Client: My target is protein MOR1-like from rosids, possibly just one domain of it.

Target sequence: METEKLSEKPEDIEPAEMSLEEIESRLGSLIQEDVISQLKSAVWKERLEAISSLKQQVEGLQDLDRSVEILIYLLCTLPGWNEKNVQVQQQVIEVITYLASSATKFPKKCVVLCLLGKYKFYSHFPITCF

Starting minibinder, 86 residues: DELKRRLRRFVKKLYRELIEEVSEYPDNSEFSELASMFKEFISENVEEFIKEIEDDEDIDDEEVEIFFAKLRLRLKIFLAYMRKNQ

Here is the predicted structure of the unmutated complex.
């Protein structure tokens, strides 16, 4: 089992892992629940509709700094950096770009999450393959 | 081939920009740590992308541009962070 992955490698400890259940809980009503379900779809058109809807909701937020961390966690998990559909990935990039440019303070944790593009990088999973 | 050379030159420019910016904050070990992580994982992503190109995927210019955009976004985010937290 994972007896104590307090591995403390500097590259491994910056962002805490957060389960999708935790992410959804912390999102609360910030993003419509059906959008989250659509991001999980195996059908790329549904994922595209979801990310487009997410983008609109994010662009309507007034206090972005309160939400940027959880939104980055979401986007790095679903559809994540491993999204294979080019149209969906372009939209993900646009939302992350908006967050990074519009937030007054963009946390270090978010920098690391975006940089690594994985929620499980210290297990050596090639996220870009999946 | 020519695409691989473009990728490697693009990455070299990214690393040069990163190092120049980090050198403006020599006492900040967090920035140096982040820079090291940037270089390590970006290099892995580039090598994996090169393998996809070689494995007979029909990689078109749009897919290459998306890959470049993801790399530049990561650098932009890091540079913005350093400037806001200096």
């Amino acid at each position: 089992m994972e007896t104590e992955k307090l591995s403390e490698k500097p590259e491994d400890i910056e962002p805490a892992e957060m389960s999708l259940e935790e992410i959804e809980s912390r999102l609360g009503s910030l993003i419509q629940e059906d959008v989250i379900s659509q991001l999980k779809s195996a059908v790329w058109k549904e994922r595209l509709e979801a990310i487009s809807s997410l983008k609109q909701q994010v662009e309507g937020l007034q206090d972005l700094d309160r939400s940027v961390e959880i939104l980055i966690y979401l986007l790095c998990t679903l559809p994540g950096w491993n999204e294979k559909n080019v149209q969906v990935q372009q939209q993900v990039i646009e939302v992350i770009t908006y967050l990074a440019s519009s937030a007054t303070k963009f946390p270090k944790k978010c920098v690391v999450l975006c940089l690594l593009g994985k929620y499980k990088f210290y297990s050596h999973f090639p996220i870009t393959c999946f | 081939d020519e695409l691989k050379r473009r990728l490697r030159r693009f990455v070299k420019k990214l690393y040069r920009e990163l190092i120049e910016e980090v050198s403006e904050y020599p006492d900040n070990s967090e920035f140096s740590e982040l820079a090291s992580m940037f270089k390590e994982f970006i290099s892995e992503n580039v090598e994996e992308f090169i393998k996809e190109i070689e494995d007979d995927e029909d990689i078109d210019d749009e897919e290459v541009e998306i890959f470049f955009a993801k790399l530049r976004l990561r650098l932009k985010i890091f540079l913005a962070y350093m400037r806001k937290n200096q």

Where does the binder sit?

Consultant: Its second and third helices cover a mostly helical site, including the target's hydrophobic Ile93, Ile96, Val111 and Leu115 and its charged Lys108. The structures and binding effects are all computed rather than measured, and may be mistaken.

Client: The first mutant is R74F. Binder Arg74, in helix 3, lies against target Trp81 and Leu115 and hydrogen-bonds to the backbone of Cys114 and Leu115. Is this predicted to be the better binder?

Consultant: No, predicted worse, so the start remains the parent sequence, the best design so far. No reliable pose emerges, but phenylalanine cannot make those hydrogen bonds, which probably matters.

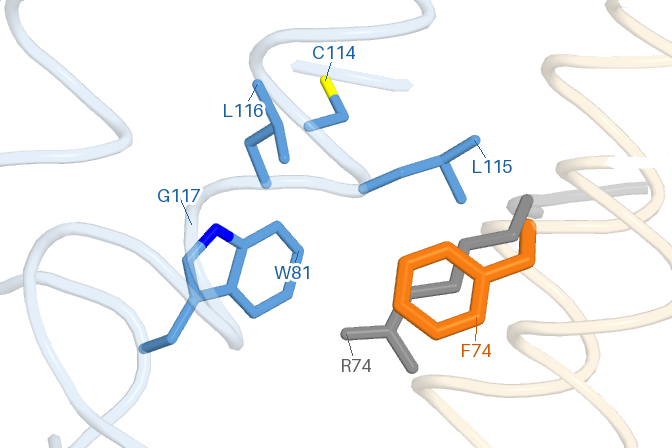
R74F, with the old side chain gray, the new one orange, and target residues including Trp81, Cys114 and Leu115 blue. Each close-up shows one of several predicted models, with close polar atoms joined by dashes; only those that persist from model to model count as bonds in the text.

Client: Binder Ala80, in helix 3, has no lasting target contact. How does A80I affect the thermodynamic favourability of binding?

Consultant: It is predicted to go up greatly, and this becomes the parent sequence. Ile80 reaches target Ala100, while binder Met37 gains contact with target Val112. The larger hydrophobic side chain probably fills space that alanine leaves empty.

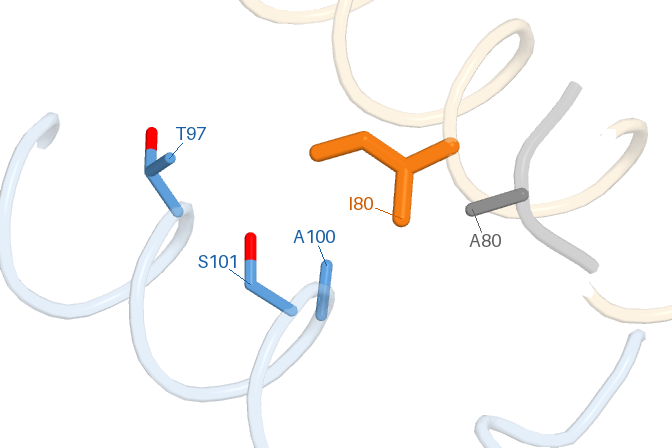
A80I beside target Thr97, Ala100 and Ser101.

Client: In helix 3, Ala69 grazes target Ile93, Leu73 meets Ile93 and Ile96, and Tyr81 meets Lys108 and Val111. How's binding affected by A69F+L73W+Y81Q?

Consultant: Very negatively in the prediction, so the parent sequence stays. The mutant cannot be placed with confidence. Two bulky rings may crowd the interface while glutamine gives up aromatic packing, but their effects cannot be separated.

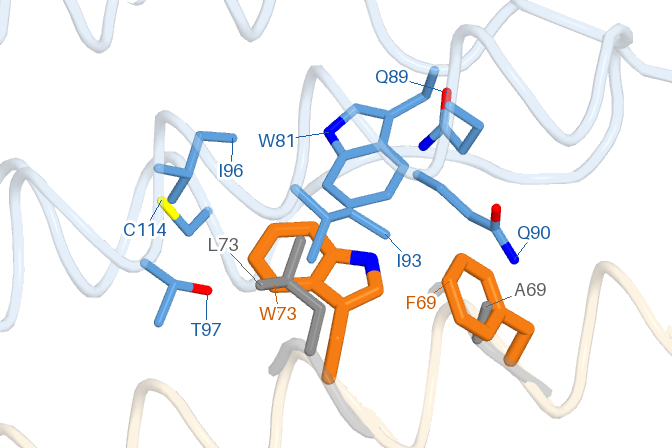
L73W and A69F with target residues including Trp81, Ile93 and Ile96.

Client: Does A69L+Y81W, replacing that same alanine near target Ile93 and tyrosine against Lys108 and Val111, make the binder stick better?

Consultant: Yes, predicted binding improves, and both mutations enter the parent sequence. Binder Trp81 keeps the tyrosine's partners and adds packing and a backbone hydrogen bond with target Phe106. Leu69 only brushes target Val86, Gln90 and Ile93, and other contacts rearrange. The broader ring may help, though neither mutation is tested alone.

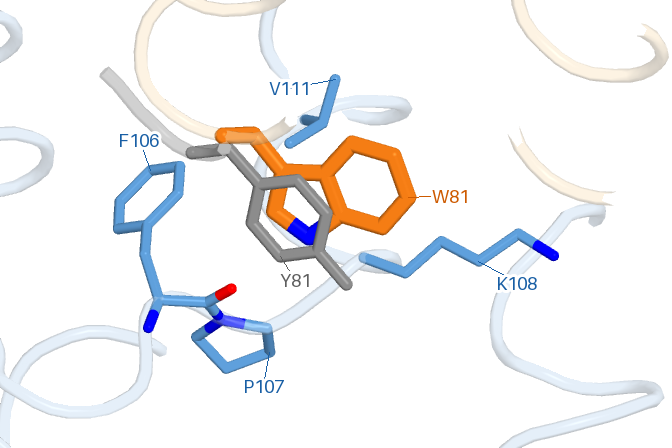
Y81W beside target Phe106, Pro107, Lys108 and Val111.

Client: In helix 2, Phe41 touches target Leu115 and Leu116, while Glu47 has no steady partner. Ile66, in helix 3, touches target Lys84, Asn85, Val86 and Gln89. Is F41M+E47K+I66L a stronger binder than the parent sequence?

Consultant: No, predicted equivalent, and it is not kept. Met41 retains target Leu115 but not Leu116, Leu66 loses Asn85, and Lys47 stays out of contact. New contacts from binder Leu69 and Lys70 may offset the losses.

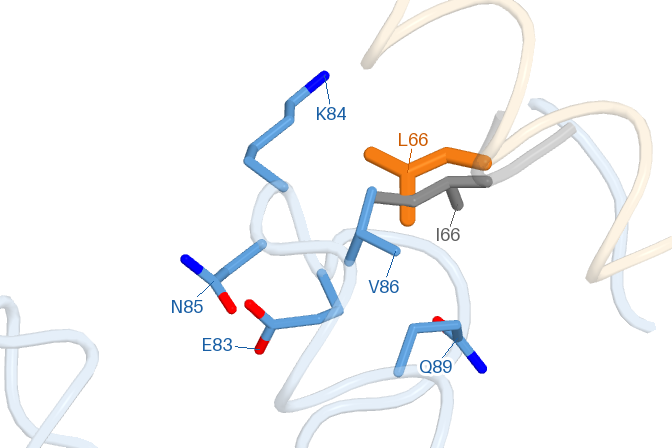
I66L beside target Glu83 through Val86 and Gln89.

Client: Binder Phe38, in helix 2, rests on target Leu115, Leu73 rests on Ile93 and Ile96, and Glu44 has no stable contact. Tell me whether F38K+E44D+L73N leaves binding better or worse.

Consultant: Far worse, by prediction, and it is dropped. There is no dependable pose to inspect, but putting charged or polar groups against two hydrophobic patches is the likely cost.

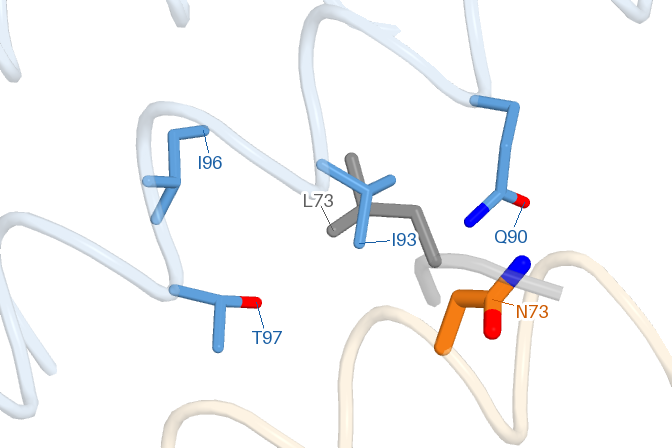
L73N with target Gln90, Ile93, Ile96 and Thr97.

Client: D55E+I66L+Q86P replaces Ile66 again, against target Lys84 through Val86 and Gln89, plus two binder residues without steady contacts, Asp55 in helix 2 and the terminal Gln86. Is it predicted to be the better binder?

Consultant: No, predicted worse, so the parent sequence stands. Leu66 again loses target Asn85, but that also happens in the earlier, neutral mutant. The contacts do not explain this decline.

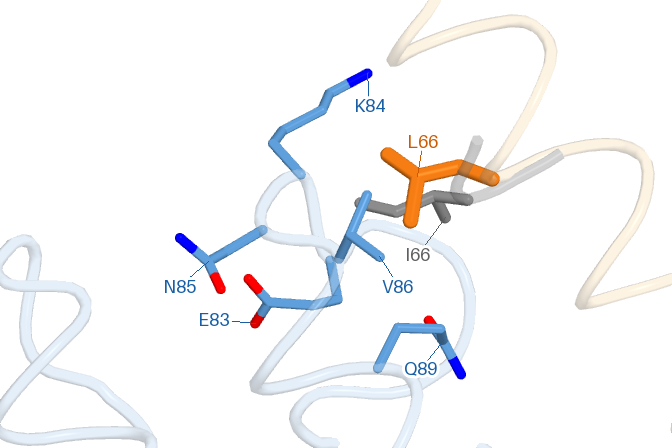
I66L near target Lys84, Asn85, Val86 and Gln89.

Client: How is the favourability of binding affected by L73I alone, at the leucine touching target Ile93 and Ile96?

Consultant: Computed favourability goes down, so leucine stays. Ile73 touches target Trp81 and Ile93 but misses Ile96, and binder Ile66 loses target Gln89. Isoleucine branches closer to the backbone, suggesting that shape matters here as well as hydrophobicity.

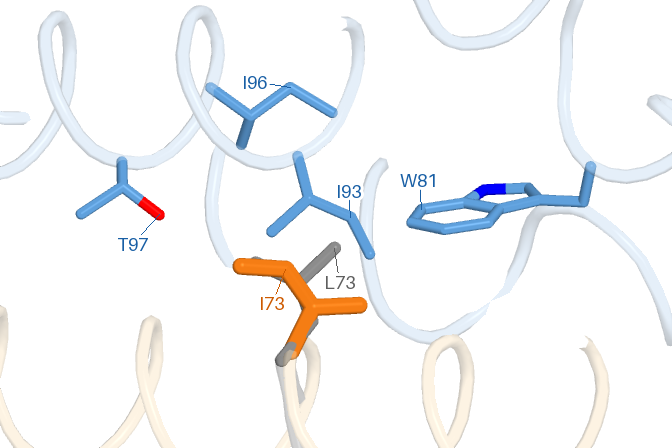
L73I among target Trp81, Ile93, Ile96 and Thr97.

Client: Binder Glu20 in helix 1, Asn45 in helix 2 and Asp56 in a loop all lack steady target contacts. How's binding affected by E20R+N45E+D56N?

Consultant: Positively, as modelled, and all three join the parent sequence. None gains a contact, and binder Trp81 loses its hydrogen bond to target Phe106, so the contacts offer no explanation. Altered overall charge or helix stability might contribute.

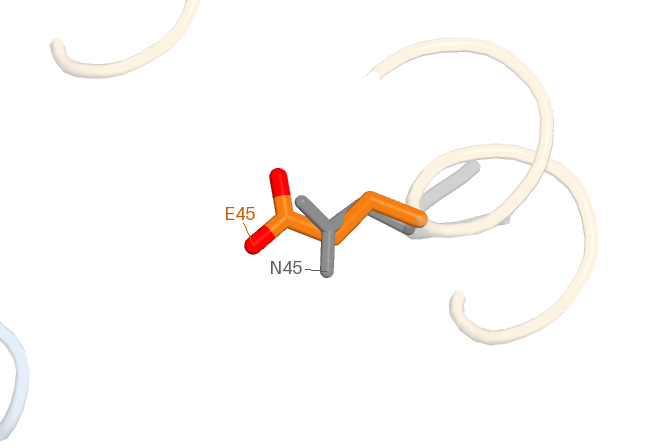
N45E, with no target residue close enough to be drawn.

Client: Binder Glu30, in helix 2, forms a salt bridge with target Lys108, and Phe38 touches Leu115. Lys70, in helix 3, leans on target Trp81 and hydrogen-bonds to its backbone. Does E30D+F38Y+K70S make the binder stick better?

Consultant: No, predicted binding is much worse, and it is discarded. Asp30 loses the salt bridge, Tyr38 keeps target Leu115, and Ser70 still touches target Trp81 but hydrogen-bonds to Gln89 instead. Several other contacts change. The shorter reach at positions 30 and 70 is a plausible cause.

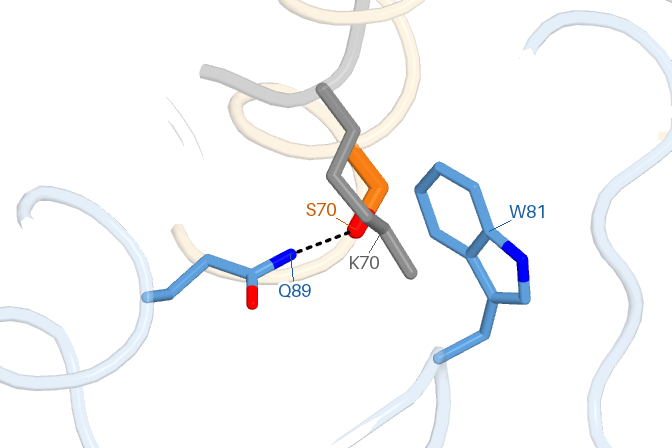
K70S beside target Trp81 and Gln89.

Client: Binder Glu63, in helix 3, has no regular target partner. Is E63D a stronger binder?

Consultant: No, predicted equivalent, so Glu63 stays. Aspartate keeps the charge and also makes no steady contact, which probably explains the indifference.

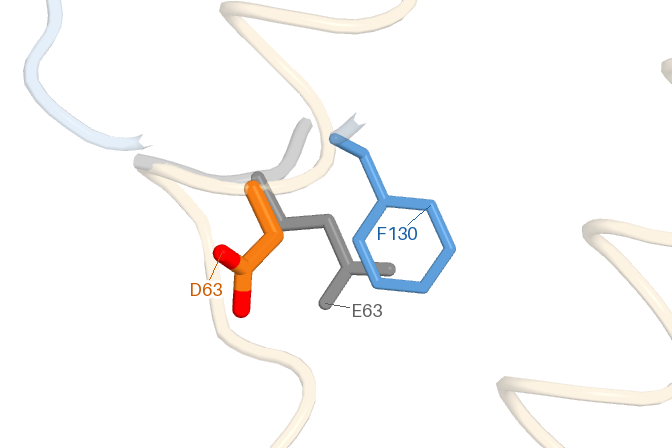
E63D with target Phe130.

Client: Ile77, in helix 3, contacts target Ile96, Phe106 and Val111, while Glu40, in helix 2, has no steady partner. Tell me whether E40K+I77V leaves binding better or worse.

Consultant: Neither; predicted binding looks about equal, and the parent sequence is unchanged. Lys40 stays free, and Val77 loses target Ile96 but holds Phe106 and Val111, apparently enough packing.

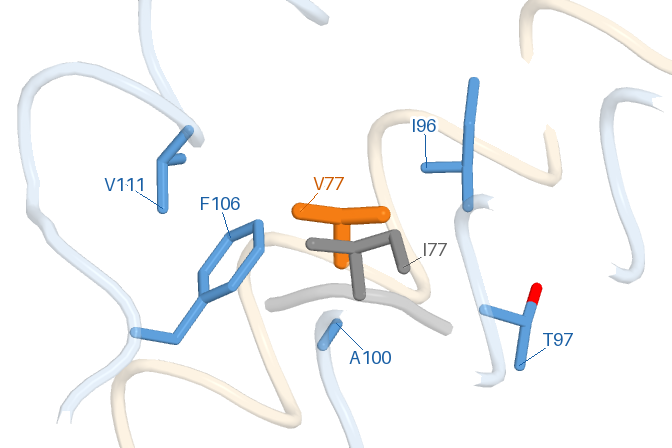
I77V among target residues including Ile96, Phe106 and Val111.

Client: Binder Glu30 pairs with target Lys108, Phe41 covers Leu115 and Leu116, and Glu62, in helix 3, touches Val86. Is E30I+F41Y+E62D predicted to be the better binder?

Consultant: No, predicted far worse, and it is not carried forward. The pose shifts and Ile30 loses target Lys108. Tyr41 adds a backbone hydrogen bond to target Leu115 and contact with Phe121, while Asp62 keeps Val86. Both mutants lacking Glu30 fare badly, implicating the salt bridge without isolating it. Both also lose contacts from binder Met37 and Ile42.

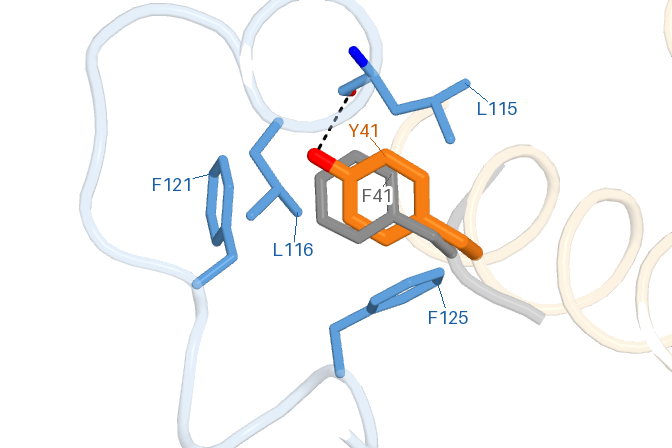
F41Y, with the old binder laid onto the new pose, beside target Leu115, Leu116, Phe121 and Phe125.

Client: How does F38L, replacing the ring against target Leu115, affect the favourability of binding?

Consultant: It is predicted to go down, so Phe38 stays. Leu38 still touches target Leu115, but binder Ile42 no longer does. The ring may support the packing around it.

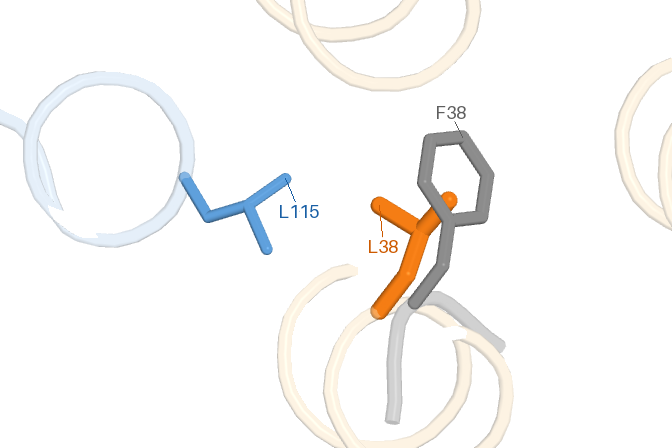
F38L beside target Leu115.

Client: And how's binding affected by F38Y, at that same contact with target Leu115?

Consultant: It isn't, really, in the prediction, and the parent sequence stays. Tyr38 keeps the contact, consistent with a preference for an aromatic ring. This points to E30D, K70S or the combination as the trouble in E30D+F38Y+K70S.

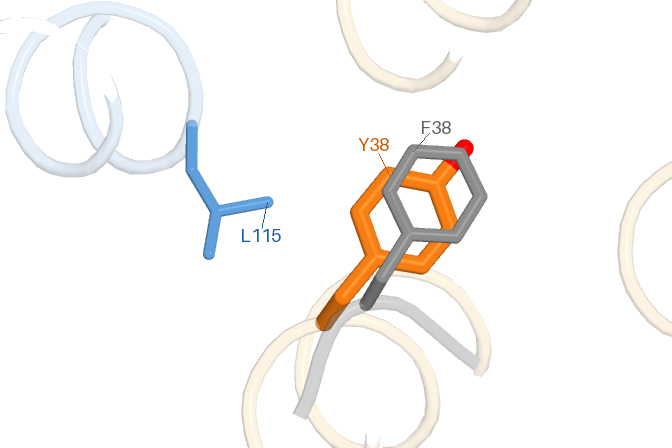
F38Y beside target Leu115.

Client: Binder Phe41 meets target Leu115 and Leu116, and Ile66 meets Lys84 through Val86 and Gln89. Does F41M+I66L make the binder stick better?

Consultant: No, predicted binding stays roughly where it is, and neither mutation is kept. Met41 holds both leucines and Leu66 loses only target Asn85, so these hydrophobic replacements seem adequate together.

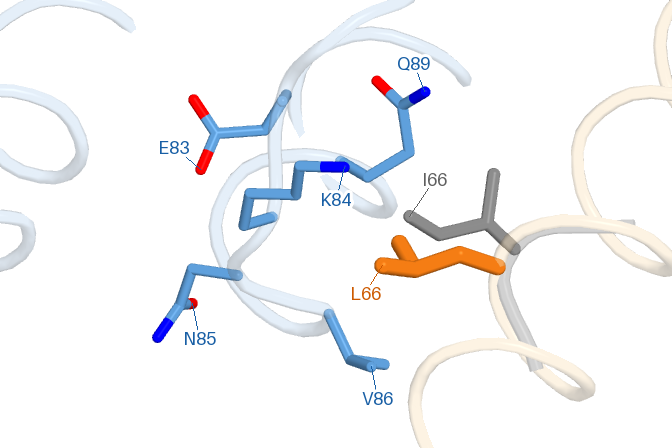
I66L alongside target Glu83 through Val86 and Gln89.

Client: Which design is best overall?

Consultant: The one carrying E20R+N45E+D56N+A69L+A80I+Y81W. It is predicted to bind far better than the start, with a confidently modelled interface.

Final sequence: DELKRRLRRFVKKLYRELIREVSEYPDNSEFSELASMFKEFISEEVEEFIKEIEDNEDIDDEEVEIFFLKLRLRLKIFLIWMRKNQ

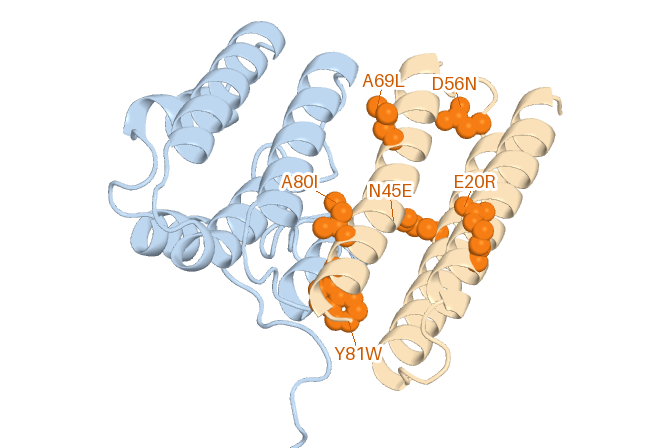
The whole final complex, with the target pale blue, the binder pale orange, and side chains that differ from the start as orange spheres.

Client: What does this target want from a binder?

Consultant: The predictions favour a closely fitted hydrophobic face on helix 3. Ile80 against target Ala100 is the clearest single gain. Position 73 prefers leucine against target Ile93 and Ile96, while 77 appears to accept isoleucine or valine. Binder Leu69 and Trp81 are favoured as a pair. On helix 2, position 38 prefers an aromatic ring against target Leu115. Binder positions 41 and 66 tolerate methionine and leucine together.

Around that core, the predictions favour long charged side chains: Arg74 for the target backbone at Cys114 and Leu115, probably Glu30 for target Lys108, and possibly Lys70 for target Trp81. Binder Arg20, Glu45 and Asn56 help as a group, for unclear reasons. The changes to avoid appear to be removing those polar anchors, reshaping Leu73, and putting charged or polar side chains in place of the hydrophobic core contacts.